# Nanobody substitutions against a GIY-YIG catalytic domain protein

Target, a GIY-YIG catalytic domain protein from Bacillota: MCKVYALLCKDGSIYTGWTKDVQKRLKQHNDGKGAKYTKSHGPCTLLCTWECLSPSHALKLEYQIKKLSHEQKLILIENTKIKKSPSHF

Starting nanobody, numbered sequentially along the chain: QVQLVESGGGLVQAGGSLRLSCAASGFTIDGYDMGWYRQAPGKEREFVAAISWIFGKTYYADSVKGRFTISRDNAKNTVYLQMNSLKPEDTAVYYCAVIDLGGGYRLSDVHYWGQGTQVTVSS

A model of the two together, with the target as the first chain:
């Protein structure tokens, strides 16, 4: 199952990506092996995920989120978290 | 397995109202654009309404604007179509659909179709 994810970085910025394994990918980011951005702005914590039926969908979803302003991302993420149980992290 | 199951169709007199529901299973609708399409006998399937996953923006075919309202409830994994002021020309099988992101709302942009529910509007 592919997932799009949002991370909160140390500087308050939001990083968006997709993966088949969120926990593995988060570890890669925080070990400095994920992306140049998260290496420079880490450590990062997981804010939320979106489940995707295919990598093609995940790429399109990621693209739409990345086009949002910082404020729009915060609103979207908060709306997503309100609809999920606390154990979904 | 992705499933979309429509309900709420039936026979109604012109001027009446119906509310269609689309229960999704096998995936969560949060992150997906959703829509309603319809097909009258002998005609091609046509777009009725869509609702975006991102902030819930709605779109309608001209023939239904002001009469139909699409909505979604991500917590219930369900999409709705409120149909008011129904006309005989609204008679069709109504299909719930999962729509590809970033495209239009053409038939070719639909990834998954529901089973359909019959709506019949008598004069």

All structures and binding effects here were computed, not measured.

## Step 1: G31E+Y32R

In CDR1, the G31 backbone hydrogen-bonded to target H57, while Y32 packed against target L53 and H57 and hydrogen-bonded to the L53 backbone. Swapped into the parent sequence, G31E+Y32R severely impaired predicted binding. No reliable pose emerged, and the two substitutions' effects could not be separated.

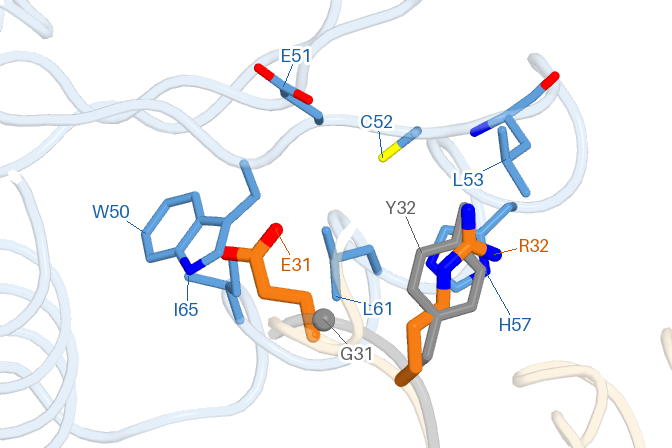
G31E+Y32R overlaid on the parent pose near target L53 and H57, with old side chains gray, new ones orange and target residues blue. The close-ups each come from a single predicted structure, whose polar contacts are dashed; a bond that most other predictions lack is treated as absent in the text.

## Step 2: D30S+Y32S

D30 in CDR1 grazed target W50 and T80, and Y32 lay against target L53 and H57. Under D30S+Y32S, predicted binding was better, and this became the parent sequence. Both serines made only faint contact. The pose shifted, taking binder V2 off target L53 but letting binder T28 hydrogen-bond to target E51 through both backbone and side chain. Smaller residues may have allowed the loop to settle there.

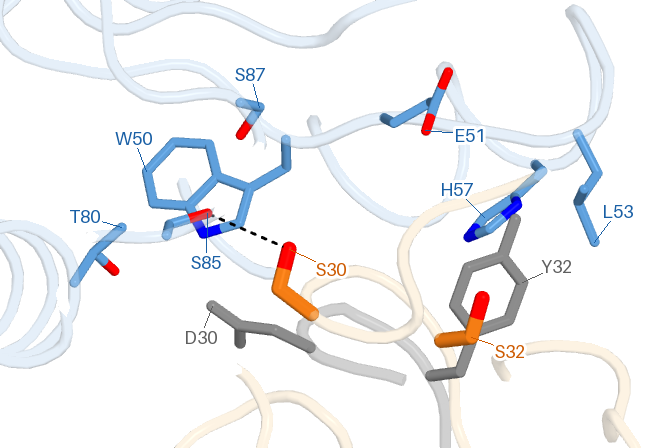
D30S+Y32S with target W50, E51, L53 and H57.

## Step 3: F27N+S30Q

In CDR1, F27 packed against target L53 and S30 brushed target W50. The F27N+S30Q variant was expected to bind far less tightly than the parent sequence. Neither new residue made firm contact, and both T28 hydrogen bonds disappeared. Removing a hydrophobic ring from beside a leucine plausibly contributed.

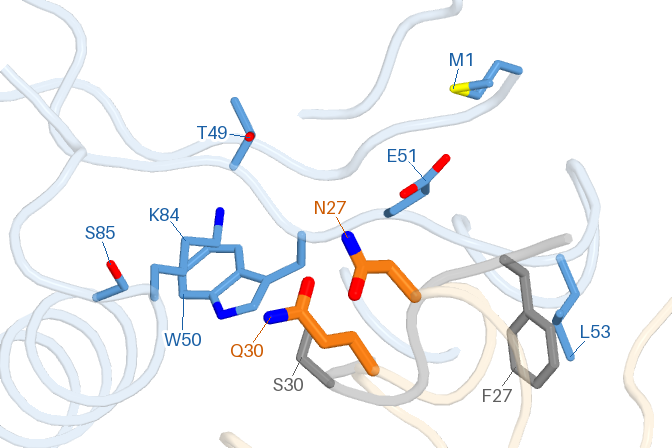
F27N+S30Q with target W50, E51 and L53.

## Step 4: G31A+S32W

G31 held its backbone bond to target H57, which S32 only skimmed, along with target L53. Introducing G31A+S32W sharply weakened predicted binding. The model found no dependable pose; either larger residue could have crowded the loop.

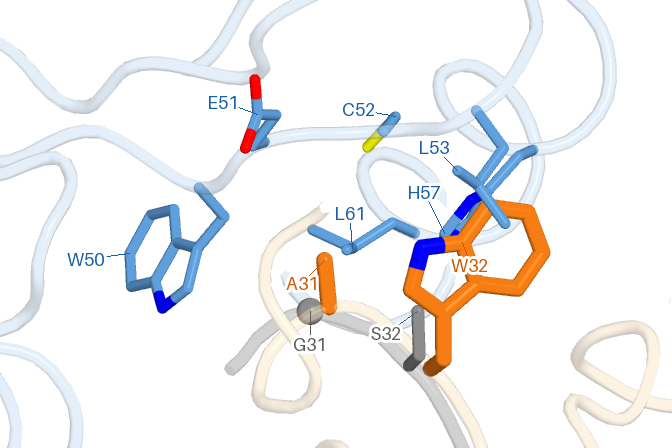
G31A+S32W overlaid on the parent pose near target L53 and H57.

## Step 5: F27I

The F27 ring rested on target L53. Under F27I, computed binding was much worse. Isoleucine still reached that leucine, but the pose moved, suggesting that hydrophobicity alone was insufficient.

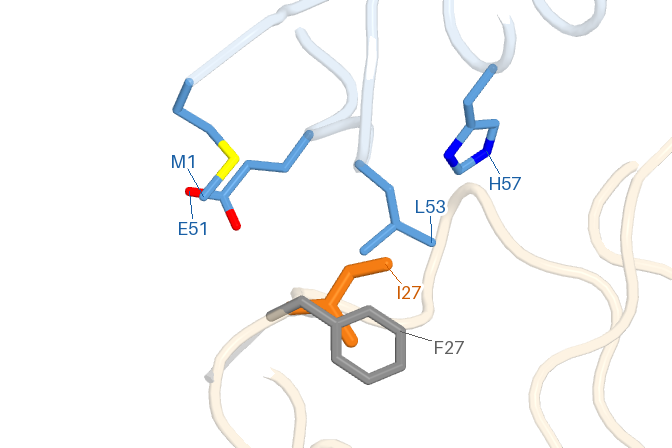
F27I with target M1, E51 and L53.

## Step 6: F27V

Valine replaced the same ring beside target L53. The F27V variant was predicted to bind far more weakly than the parent sequence. The leucine contact survived, but the T28 backbone bond to target E51 did not. Short, branched side chains perhaps supported CDR1 poorly.

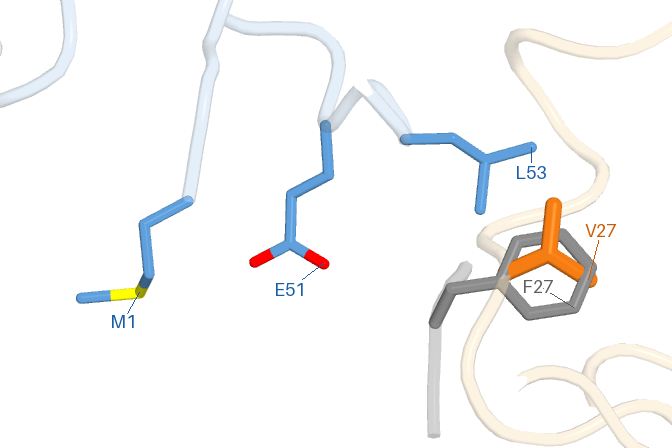
F27V with target M1, E51 and L53.

## Step 7: F27Y+G31K

F27 and G31 linked CDR1 to target L53 and H57, respectively. Placed in the parent sequence, F27Y+G31K greatly impaired modelled binding, leaving no credible pose. With glycine also replaced, this said little about tyrosine itself.

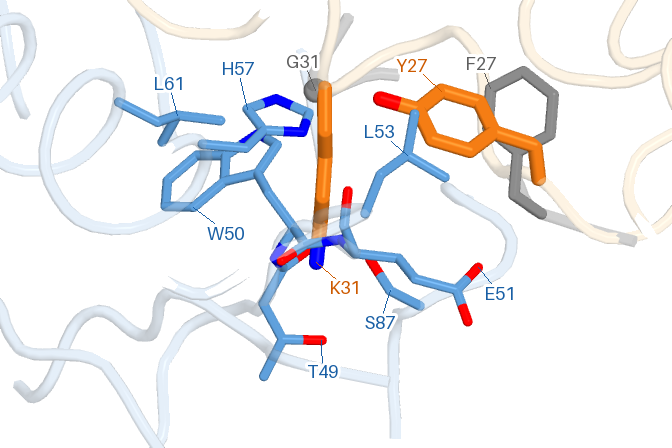
F27Y+G31K overlaid on the parent pose near target L53 and H57.

## Step 8: S52I

S52 in CDR2 had no consistent target contact. Under S52I, predicted binding was much worse. Isoleucine made none either, but the pose shifted. Binder V2 regained target L53, T28 traded its bonds to target E51 for a backbone-to-backbone one, and T28 took over from binder W53 against target W50. The added bulk may have disturbed neighboring W53.

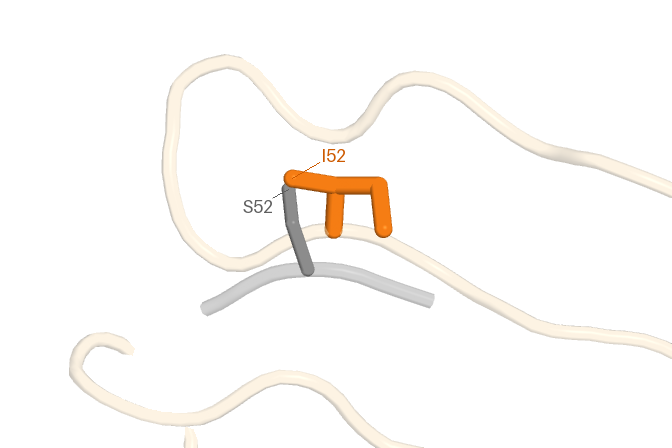
S52I, with no target residue close enough to draw.

## Step 9: F27W

F27 still packed against target L53. The F27W variant was expected to bind more tightly and became the parent sequence. Tryptophan kept that contact, although the T28 side-chain bond to target E51 was lost. A broad aromatic face probably covered this patch better than isoleucine or valine had.

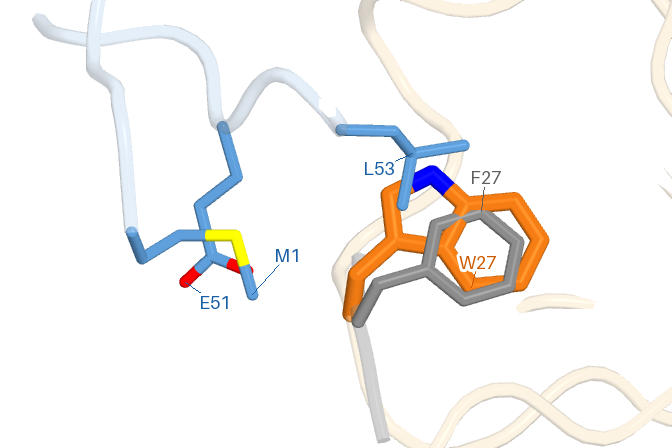
F27W with target M1, E51 and L53.

## Step 10: F55W+Y112V

F55 in CDR2 lay against target L68 and L76, and Y112 in CDR3 against target L53. Swapped in together, F55W+Y112V boosted predicted binding and were carried forward. W55 additionally reached target Q72 and F89. V112 only grazed target L53, but binder V2 and V98 now packed there, and the framework R72 backbone bonded to target S85. Wider hydrophobic coverage may have helped, though neither substitution was tested alone.

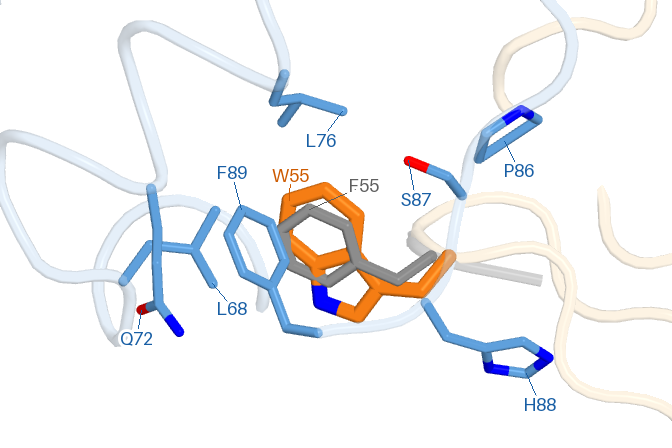
F55W with target L68, Q72, L76 and F89.

## Step 11: G31K

The G31 backbone remained bonded to target H57. Under G31K alone, computed binding was far worse, with no trustworthy pose. This site probably lacked room for a side chain or required a backbone shape that favors glycine.

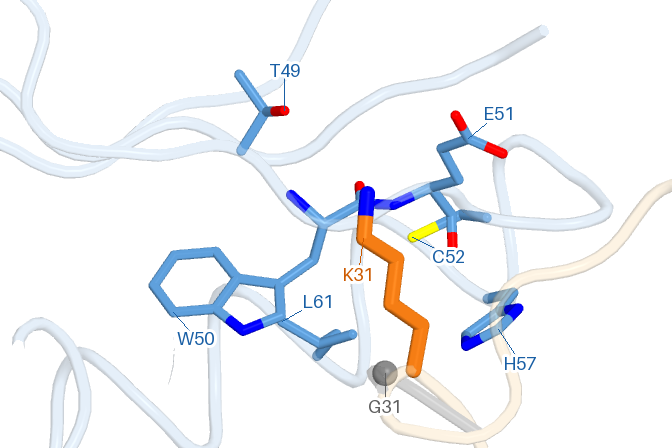
G31K overlaid on the parent pose near target W50, H57 and L61.

## Step 12: S32Y+G103S

S32 brushed target H57, while G103 in CDR3 had no lasting contact. The S32Y+G103S variant was predicted to bind less tightly than the parent sequence. Y32 packed against target C52, L53 and H57 and recovered its hydrogen bond; S103 stayed unengaged. The pose shifted, adding a salt bridge from binder D100 to target K60 but breaking contacts of binder R72, V98 and L101. Those losses may have outweighed the gains.

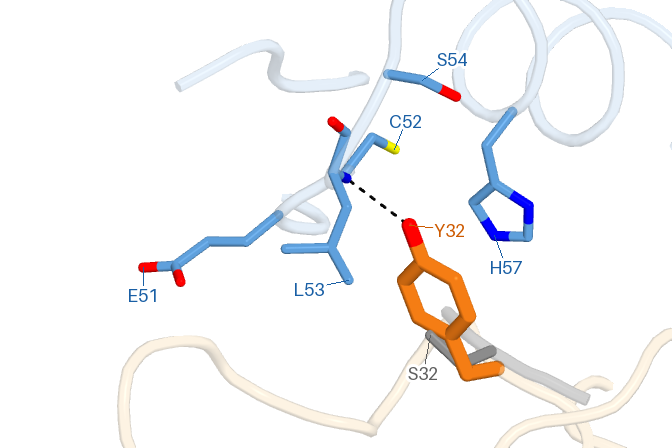
S32Y with target C52, L53 and H57.

## Step 13: G31A+L101D

G31 bonded to target H57. L101 in CDR3 packed against target H57, K60 and L61, with a backbone bond to K60. Introducing G31A+L101D drastically impaired predicted binding, and no reliable pose remained. Aspartate would suit a greasy contact poorly, but losing glycine might have sufficed.

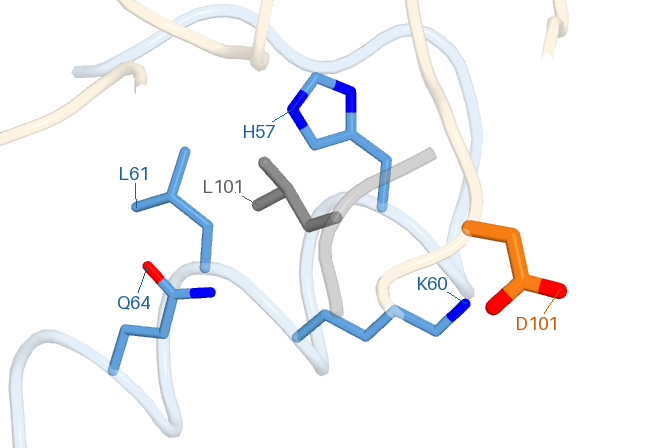
L101D overlaid on the parent pose near target H57, K60 and L61.

## Step 14: T28I+S32N

T28 packed against target E51 and bonded to it through the backbone, while S32 skimmed target H57. Under T28I+S32N, modelled binding was worse. I28 preserved both interactions, and N32 made only glancing contact. The D100 salt bridge appeared and the R72 bond to target S85 vanished, as in step 12, but the contacts gave no clear explanation.

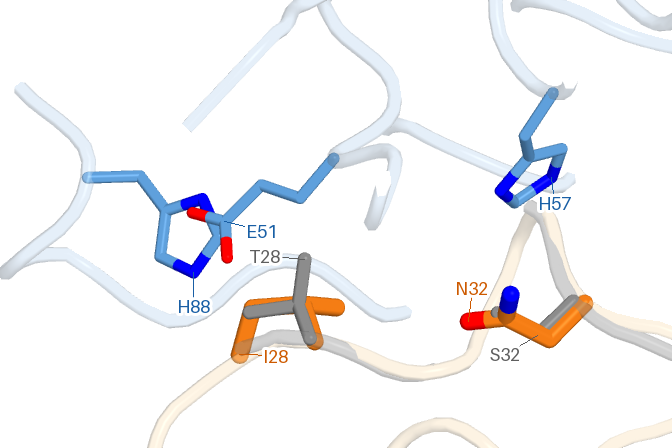
T28I+S32N with target E51 and H57.

## Step 15: S32N+K57S

S32 lightly touched target H57, and binder K57 in CDR2 packed against target H88. The S32N+K57S variant was expected to bind much less tightly than the parent sequence. N32 hydrogen-bonded to target H57, but S57 made no stable contact and the L101 bond to target K60 was lost. Serine may have been too short to reach H88.

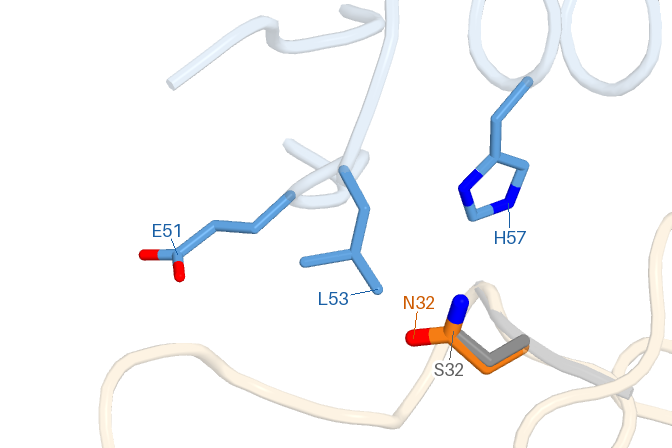
S32N with target E51, L53 and H57.

## Step 16: W53L

Binder W53 in CDR2 packed against target W50, L61, I65 and L76 and hydrogen-bonded to target Q64. Swapped into the parent sequence, W53L severely weakened predicted binding. The leucine retained only target L61, and the shifted pose pulled binder W55 off target L76 and F89. Leucine evidently could not fill the hydrophobic site, and it lacked tryptophan's hydrogen-bond donor.

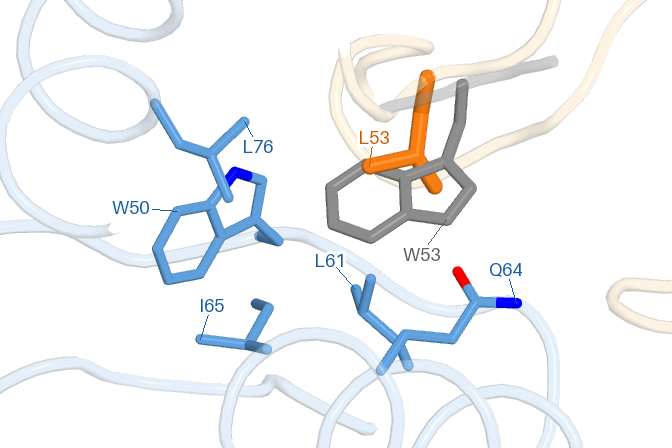
W53L with target W50, L61, Q64, I65 and L76.

## Step 17: G31S+W53F

G31 bonded to target H57, and W53 occupied the site around target L61 and Q64. Under G31S+W53F, computed binding was far worse, without a convincing pose. Every G31 replacement had ended this way, so phenylalanine could not be judged separately.

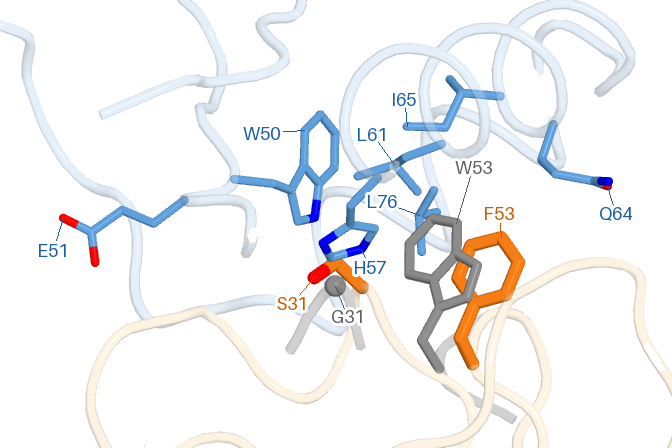
G31S+W53F overlaid on the parent pose near target W50, H57, L61 and Q64.

## Step 18: K57N

Binder K57 leaned against target H88. The K57N variant was predicted to bind about as well as the parent sequence, which was retained. Asparagine kept the packing and added a hydrogen bond to H88, suggesting that positive charge was dispensable.

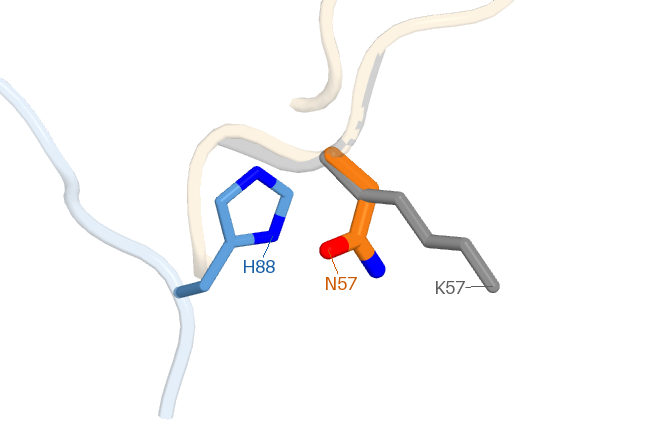
K57N with target H88.

## Step 19: V112L

V112 only grazed target L53. Placed in the parent sequence, V112L left predicted binding essentially unaltered and was not adopted. Leucine made no persistent contact, and the L101 bond to target K60 was lost. Position 112 appeared peripheral by this stage.

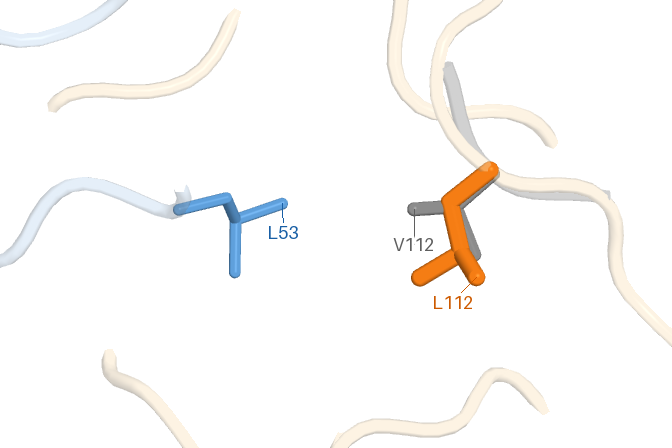
V112L with target L53.

## What the predictions favored

The best design came from step 10 and carried F27W+D30S+Y32S+F55W+Y112V. It had a confidently modelled interface and far better predicted binding than the start.

Final nanobody: QVQLVESGGGLVQAGGSLRLSCAASGWTISGSDMGWYRQAPGKEREFVAAISWIWGKTYYADSVKGRFTISRDNAKNTVYLQMNSLKPEDTAVYYCAVIDLGGGYRLSDVHVWGQGTQVTVSS

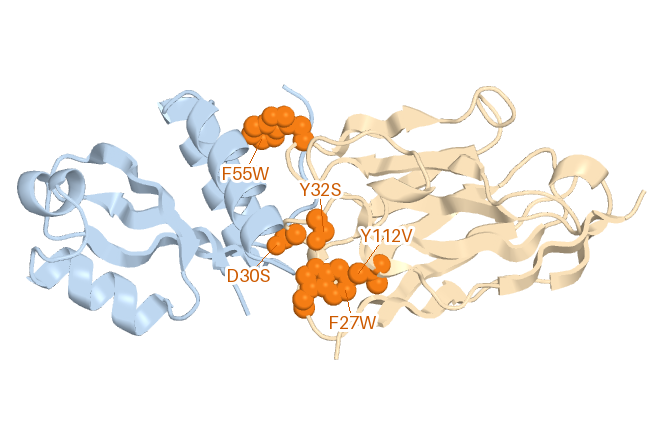
The final complex, with the target pale blue, the binder pale orange and side chains differing from the start as orange spheres.

The predictions favored large aromatics at three binder positions. W53 filled the site formed by target W50, L61, I65 and L76 while bonding to Q64. W55, alongside I54, covered target L68 and L76 and extended to Q72 and F89. W27 lay against target M1, E51 and L53, with binder V2, V98 and H111 also surrounding that leucine. Hydrophobic L101 packed against target H57, K60 and L61.

The polar anchors were mostly binder backbone bonds: T28 to target E51, G31 to H57, R72 to S85 and L101 to K60. The models preferred glycine at binder position 31 and the serine pair at 30 and 32, and accepted lysine or asparagine at 57. They argued against replacing G31, using smaller aliphatic residues at 27 or 53, or putting bulky isoleucine at 52. An extra hydrogen bond or salt bridge did not by itself signal better predicted binding.